# Side-chain swaps in a nanobody directed at ribosomal protein L35Ae

The site addressed here on eukaryotic ribosomal protein L35Ae mixes two kinds of chemistry. Its strands and loops display aliphatic and aromatic side chains among arginines and lysines, so a binder has to cover nonpolar surface while accommodating positive charge. The binder is a 121-residue nanobody, numbered sequentially along its chain rather than by an antibody scheme. Every structure and effect described here comes from computer prediction, not measurement.

Target sequence: MTRLYTKGRILSHTRGKRNTHPTTSLIQLEGVATKQETGFYLGKKIAYVYRAQRAIKGSKIRIIWGKVTRPHGNTGVVRAKFRVNLPPRTFGASCRVMLYPSNI

Starting nanobody: QVQLQESGGGLVQAGGSLRLSCAASGRTSDIIEEGWFRQAPGTEREFVAAIIVLDLNTYYADSVKGRFTISIDKAKNTVYLQMNSLKPEDTAVYYCAAEVFLPDDSFRDYWGQGTQVTVSS

This is the structural model for those sequences.
């Protein structure tokens, strides 16, 4: 059955020159074991979805959007950039790579 | 915990228009994305259109861009697919799908039963 998304798991940030840019997160893609397999996911949107304490327009659900940018290593990990810094407790959390829509 | 009911399918001549509806019930406040897929006989189910409920951004398969429009009426918990300039190759069973973010922070897909669209030449 076709899915709207593929699961990912947030592993960590890559190290930068300064800690003022959390520009890259490492994402383990579910069911992806090799660098070659990651190619399908490049350019796809990725969502970190969470619940907040307060509702906005009737919903406590929030999304932090990002984009899969490039492969990382050879074991099915990709790099992604999110629009805002992910909170530290997101390490190990699930996220979603949107299979549709396609490239921007 | 989410139920989806499609309606509006039928027989239409090529060049015609049809509007599908997908009524959602249950825990609809947990829905984060709704979309339409279609399946013609002997093929795999393919993506048609989707809308992200929280920001109302819409997405379309290349084969339907400019002809199909997805929209949502949040008050009625209903998603619509307006299909214009229909072609025989649009003939398929159309399925509504919703992705839900559950209270345990997991994701789950729900699917409707499908509605037949037949476009005659």
């Amino acid at each position: 059955m076709t899915r709207l998304y593929t699961k990912g798991r947030i592993l960590s940030h890559t190290r930068g020159k300064r800690n003022t840019h959390p520009t890259t997160s490492l994402i383990q893609l579910e069911g992806v074991a090799t660098k070659q397999e990651t190619g399908f996911y490049l350019g796809k949107k990725i969502a970190y979805v969470y619940r907040a304490q307060r509702a906005i327009k009737g919903s406590k659900i929030r999304i932090i959007w990002g984009k899969v940018t490039r492969p990382h290593g050879n074991t099915g990990v990709v790099r992604a950039k999110f629009r805002v810094n992910l909170p530290p407790r997101t390490f190990g959390a699930s996220c979603r790579v949107m299979l549709y829509p396609s490239n921007i | 915990q989410v139920q989806l009911q499609e309606s509006g399918g039928g027989l239409v001549q090529a060049g015609g228009s049809l509007r599908l509806s997908c009524a959602a019930s249950g825990r609809t406040s947990d829905i984060i994305e709704e979309g339409w897929f279609r399946q013609a006989p002997g093929t795999e189910r393919e993506f048609v259109a989707a809308i992200i409920v929280l920001d109302l951004n819409t997405y379309y398969a290349d084969s339907v861009k400019g002809r199909f429009t997805i929209s949502i009426d949040k008050a009625k918990n209903t998603v619509y697919l307006q299909m214009n300039s229909l072609k025989p190759e649009d003939t398929a069973v159309y399925y509504c799908a919703a992705e839900v973010f559950l209270p345990d922070d997991s994701f789950r897909d729900y699917w409707g039963q499908g509605t037949q669209v037949t476009v005659s030449s």

Each variant is built on the best design so far, called the baseline, and compared with it. All swaps are in the binder.

## Contacts along the target's strands

Variant 1 combines L54K in CDR2 with F107E in CDR3. Leu54 rests on target Ile61 and Ile63, and Phe107 on target Val49 and Arg96. The pair is predicted to be harmless, and the baseline stands. The pose shifts: Lys54 keeps Ile63 but sits near the like charge of target Arg62, while Glu107 forms salt bridges with target Lys7 and Arg96. The new ion pairs may offset the lost packing.

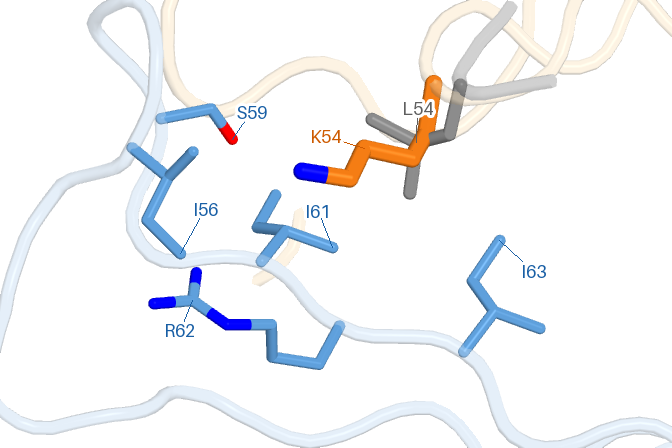
The L54K swap near target Ile61, Arg62 and Ile63, with the old side chain in gray, the new one in orange and target residues in blue. In every panel, a dashed line is a polar contact in that particular model; only those that persist from model to model count as bonds in the text.

Variant 2 carries L54E, L102I and P103L. Leu54 covers the two target isoleucines, Leu102 makes a backbone hydrogen bond to target Arg51, and Pro103 grazes that arginine. The combination is computed to be unfavorable. Glu54 packs only on Ile63, and Ile102 and Leu103 scarcely reach Arg51. Losing the backbone bond on top of the Ile61 contact plausibly explains the result.

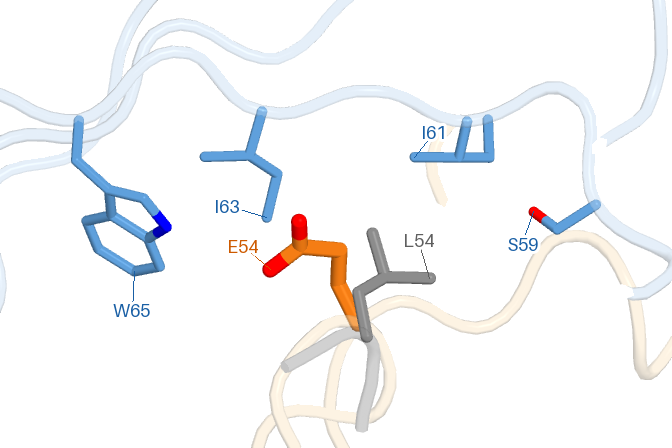
L54E beside target Ile61, Ile63 and Trp65.

Variant 3 pairs F101D with D109N. Phe101 lies against target Val49, Tyr50, Arg51 and Ile61 and hydrogen-bonds to Arg51 through its backbone, whereas Asp109 only brushes target Arg3 and Tyr5. A large loss is predicted, and the binder has no reliable placement. A short, charged aspartate is probably a poor cover for this largely nonpolar patch, even with an arginine nearby.

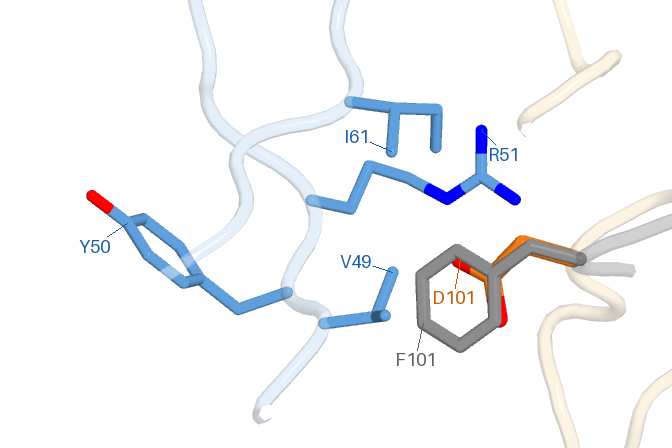
F101D among target Val49, Tyr50, Arg51 and Ile61.

## The Trp65 and Arg51 flanks

Variant 4 introduces I52Y, D55F and R108D. Ile52 packs against target Trp65, Asp55 touches it lightly, and Arg108 has no persistent partner. These swaps are expected to reduce affinity. The pose is too uncertain to assign contacts, although two added rings could crowd the tryptophan.

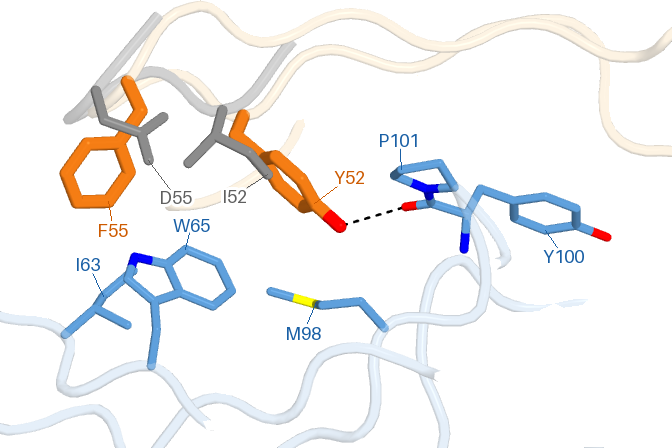
I52Y and D55F near target Ile63, Trp65 and Tyr100.

Variant 5 makes two conservative swaps, D30E in CDR1 and R108K. Asp30 forms a salt bridge with target Arg51, and Arg108 makes no lasting contact. The computed effect is neutral, so neither is kept. Glu30 gives up the bridge and merely skims target Ile61, while Lys108 stays unengaged. This ion pair therefore seems dispensable.

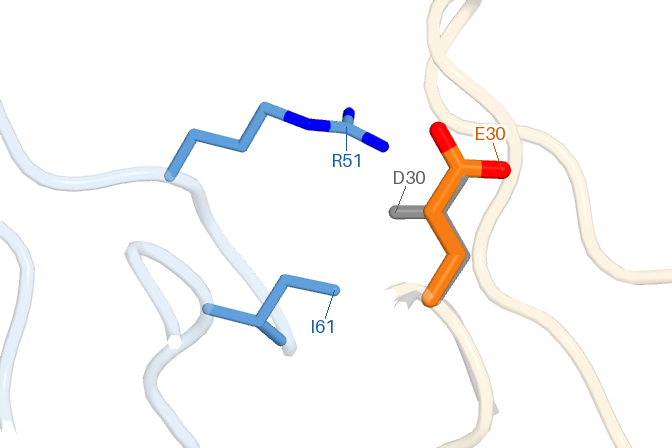
D30E with target Arg51 and Ile61.

In variant 6, S29D accompanies D55L. Ser29 is in marginal contact with target Ser59 and Ile61, as Asp55 is with target Trp65. The pair is predicted to destabilize the complex, and no dependable pose emerges. Such light original contacts do not explain the loss, though this is another unfavorable variant with a nonpolar residue at 55.

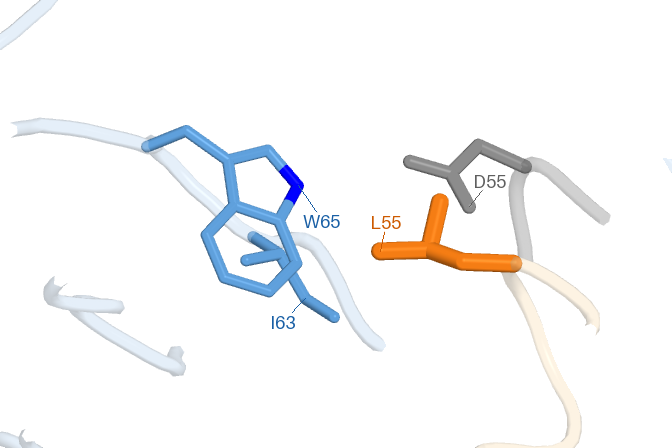
D55L next to target Ile63 and Trp65.

Variant 7 combines I52L, F101P and P103L. Ile52 rests on target Trp65, Phe101 spans the patch from target Val49 to Ile61, and Pro103 lies at the edge of target Arg51. The set is computed to be strongly unfavorable, with the binder's position unresolved. Proline at 101 is a likely contributor, since it removes a large side chain, lacks an amide hydrogen and constrains the loop.

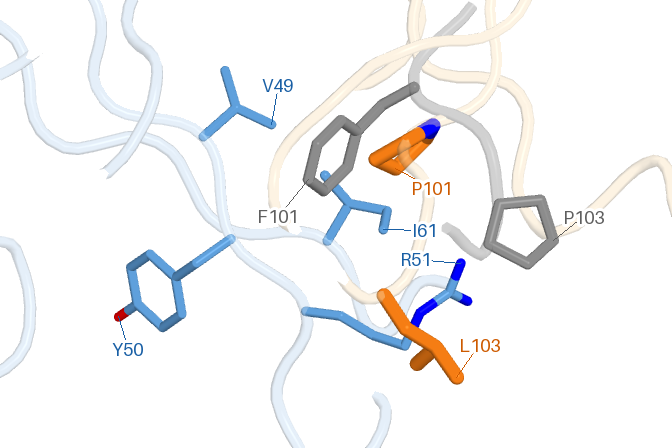
F101P and P103L facing target Val49, Tyr50, Arg51 and Ile61.

Variant 8 contains D30W, L102R and F107G. Asp30 and the Leu102 backbone both engage target Arg51, while Phe107 covers target Val49 and Arg96. The result is a predicted loss, without a trustworthy pose. Arg102 could repel Arg51, and glycine offers no side chain in place of the ring, but the three effects cannot be separated.

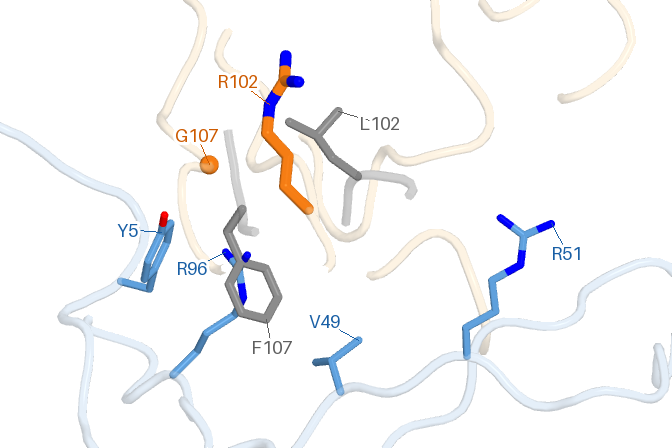
F107G and L102R with target Val49, Arg51 and Arg96.

Variant 9 applies D30L and P103Y, replacing the salt-bridge partner of target Arg51 and a proline that just reaches it. Predicted affinity is essentially unchanged, and the starting design remains the baseline. Leu30 makes only glancing contacts, but Tyr103 packs on Arg51 and binder Asp105 takes over the salt bridge. The arginine can apparently be satisfied in more than one way.

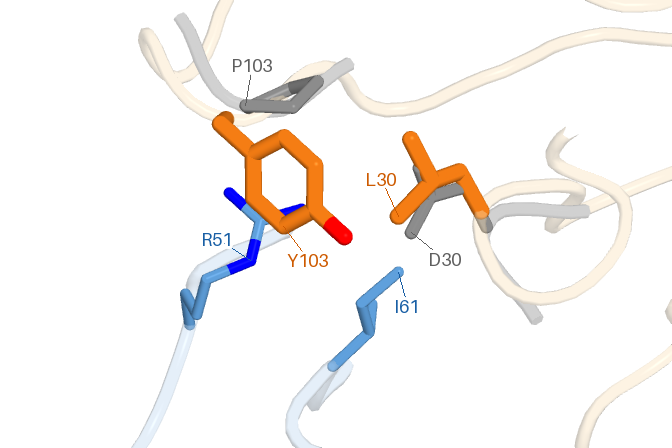
D30L and P103Y around target Arg51 and Ile61.

## CDR3 and CDR2 on the nonpolar face

Variant 10 joins F101M to D109Y. Phe101 contacts target Val49, Tyr50, Arg51 and Ile61, and Asp109 lies loosely by target Arg3 and Tyr5. The pair is predicted to stabilize the complex and enters the baseline. Met101 keeps the backbone bond to Arg51 and all the packing except Val49, while Tyr109 only grazes Tyr5. Binder Ala50 and Tyr59 now reach target Leu4, and Tyr59 also meets target Met98, although binder Phe107 leaves target Arg96. Flexible methionine may let the binder settle more closely, but neither swap is tested alone.

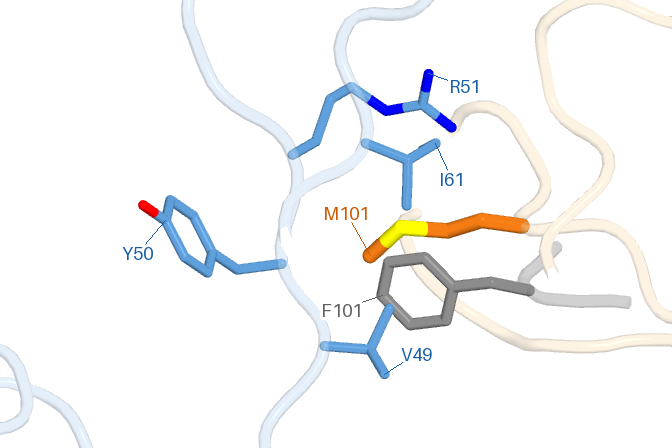
F101M against target Val49, Tyr50, Arg51 and Ile61.

Variant 11 changes two neighbors, L54I and D55E. Leu54 sits on target Ile61 and Ile63, and in this baseline Asp55 hydrogen-bonds to target Trp65. The swaps are expected to enhance affinity, and both are carried forward. Ile54 retains both isoleucine contacts. Glu55 keeps the hydrogen bond and adds packing on Ile63 and Trp65, and binder Ile52 regains its contact with Trp65. Glutamate's extra methylene probably supplies nonpolar contact without sacrificing the polar tip that Phe55 and Leu55 lack.

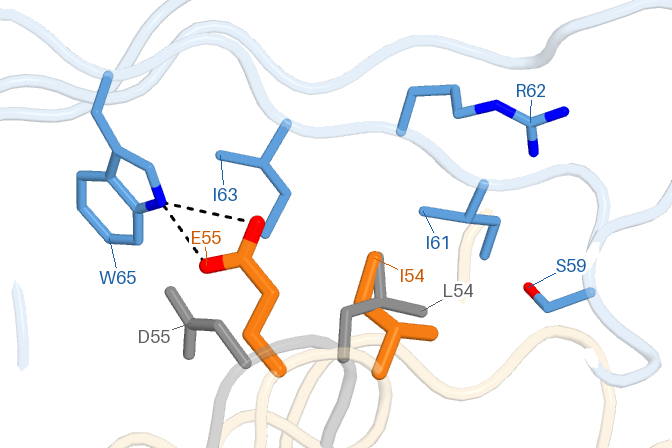
L54I and D55E alongside target Ile61, Ile63 and Trp65.

## The region around Leu4 and Arg96

Variant 12 installs two tyrosines, I32Y and E99Y. Ile32 packs on target Val49 and Ile61. Glu99 packs on and hydrogen-bonds to target Tyr5, and forms a salt bridge with target Arg96. This variant is predicted to be very harmful. Tyr32 extends its contacts to target Ile63 and Arg96, and Tyr99 lies against Tyr5 and Arg96, but both polar interactions of Glu99 disappear. Binder Ser29 also loses a backbone hydrogen bond to target Ser59. The added packing seemingly cannot replace these interactions.

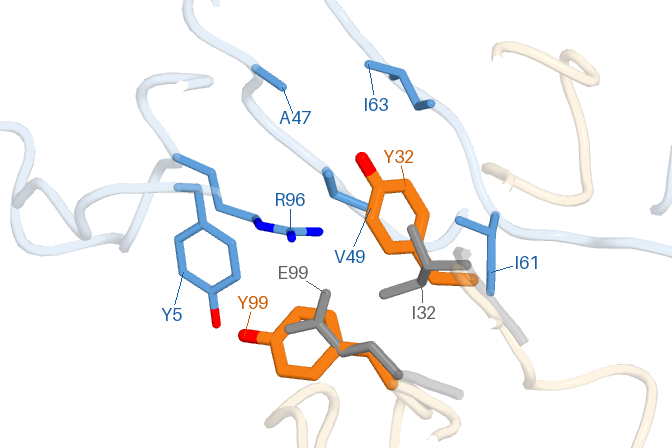
I32Y and E99Y near target Tyr5, Val49, Ile61 and Arg96.

Variant 13 alters CDR1 through D30H, I32V and E33F. Asp30 pairs with target Arg51, Ile32 covers target Val49 and Ile61, and Glu33 touches target Leu4 while bridging to Arg96. The trio is computed to be favorable and becomes part of the baseline. His30 packs on target Arg51 and Lys60, Val32 keeps the contacts of isoleucine, and Phe33 covers target Leu4 and Met98. Binder Ser29 now bonds backbone to backbone with Lys60, and Ile52 reaches target Ile63. In exchange, binder Ile54 moves from Ile61 to target Ser59, and Met101 loses its backbone bond. Better nonpolar coverage may outweigh the two surrendered salt bridges, particularly as Glu99 still pairs with Arg96.

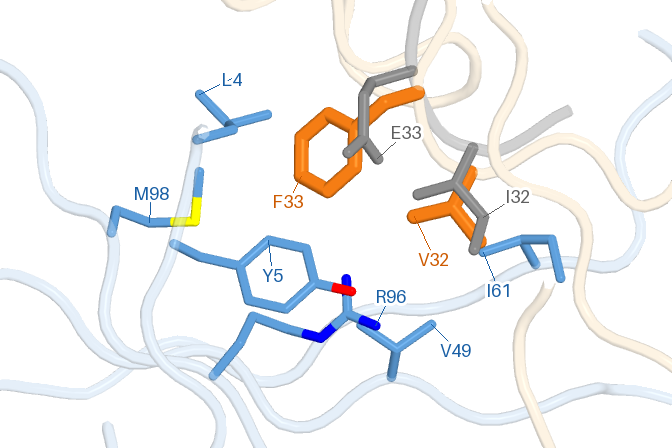
I32V and E33F with target Leu4, Val49, Ile61, Arg96 and Met98.

Variant 14 consists of F33Y and D105W. Phe33 rests on target Leu4 and Met98, and Asp105 now forms the salt bridge with target Arg51. A reduction in affinity is expected. Tyr33 retains only Leu4, and Trp105 packs on target Tyr50 instead of pairing with the arginine. Binder Thr58 gains hydrogen bonds to the target's C-terminal end, but His30 loses target Lys60. Either the missing Met98 contact or the broken bridge could be responsible.

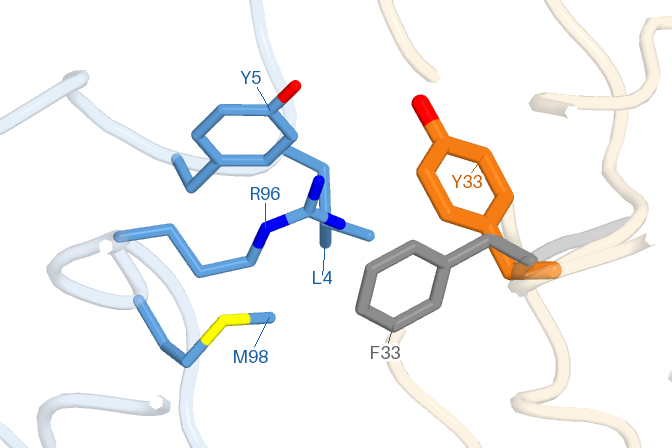
F33Y beside target Leu4, Arg96 and Met98.

Variant 15 makes the swaps V32I and F33L, where Val32 contacts target Val49 and Ile61 and Phe33 contacts target Leu4 and Met98. The complex is predicted to be greatly destabilized. Ile32 has the same partners as valine, whereas Leu33 reaches Leu4 but not Met98. Because earlier baselines accommodate Ile32, the missing ring is the likelier cause, though one lost contact hardly accounts for so large an effect.

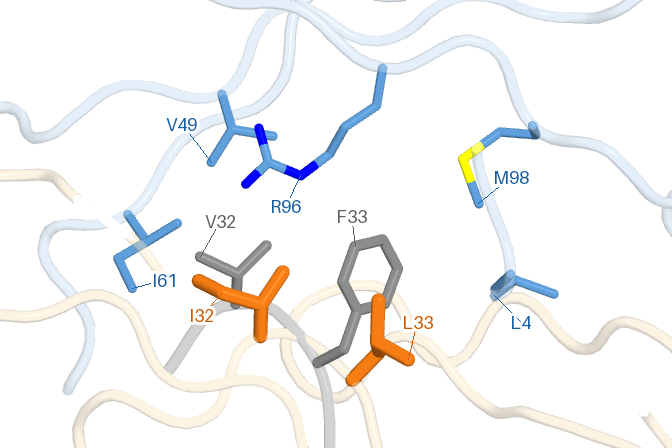
V32I and F33L near target Leu4, Val49, Ile61 and Met98.

Variant 16 introduces two positive charges, I52R and E99K. Ile52 packs on target Ile63 and Trp65, and Glu99 engages target Tyr5 and Arg96. The predicted loss is large, and no credible pose is obtained. Lys99 would presumably replace attraction to Arg96 with repulsion, while Arg52 would bring a charge onto nonpolar surface.

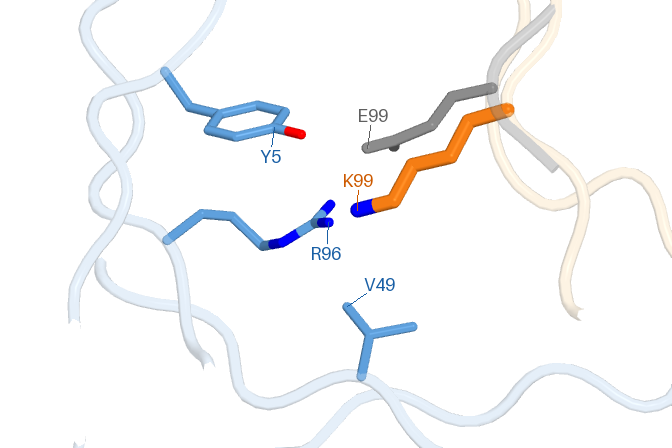
E99K near target Tyr5, Val49 and Arg96, with the variant laid onto the earlier design's pose.

## The interface as a whole

Variant 13 is the best design overall. It carries D30H, I32V, E33F, L54I, D55E, F101M and D109Y, has a confidently predicted interface, and is computed to be far more favorable than the start.

Final nanobody: QVQLQESGGGLVQAGGSLRLSCAASGRTSHIVFEGWFRQAPGTEREFVAAIIVIELNTYYADSVKGRFTISIDKAKNTVYLQMNSLKPEDTAVYYCAAEVMLPDDSFRYYWGQGTQVTVSS

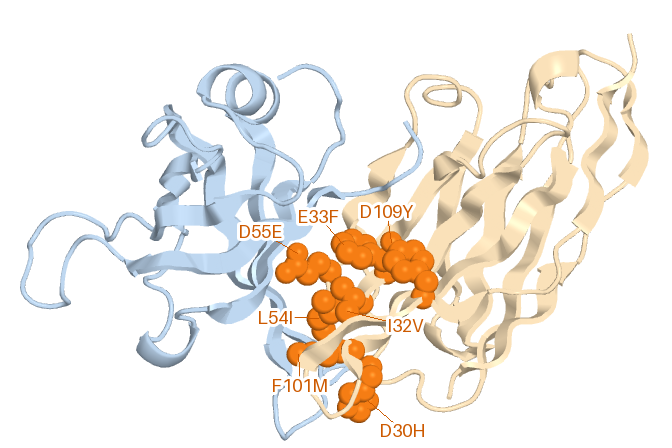
The final complex, with the target in pale blue, the binder in pale orange and side chains that differ from the start as orange spheres.

The predictions favor broad nonpolar coverage with a few well-placed acids, although all these preferences are inferred from combined swaps. On the binder, they point to phenylalanine at 33 over target Leu4 and Met98, a compact aliphatic residue at 32 over Val49 and Ile61, and isoleucine at 52 against Ile63 and Trp65. Position 101 suits a sizable nonpolar side chain such as methionine, against target Tyr50, Arg51 and Ile61. Binder Phe47 and Tyr59 extend the coverage to target Tyr100.

The favored acids are binder Glu99 for target Tyr5 and Arg96, Glu55 for Trp65, and Asp105 for Arg51, which also bonds to the backbone of binder residues 102 and 103. Binder position 30 needs no acid, and 54 tolerates some change, with isoleucine in the best design. The predictions argue against replacing Glu99 or Ile52, against aspartate or proline at 101, against leucine or tyrosine at 33, and against a purely nonpolar side chain at 55.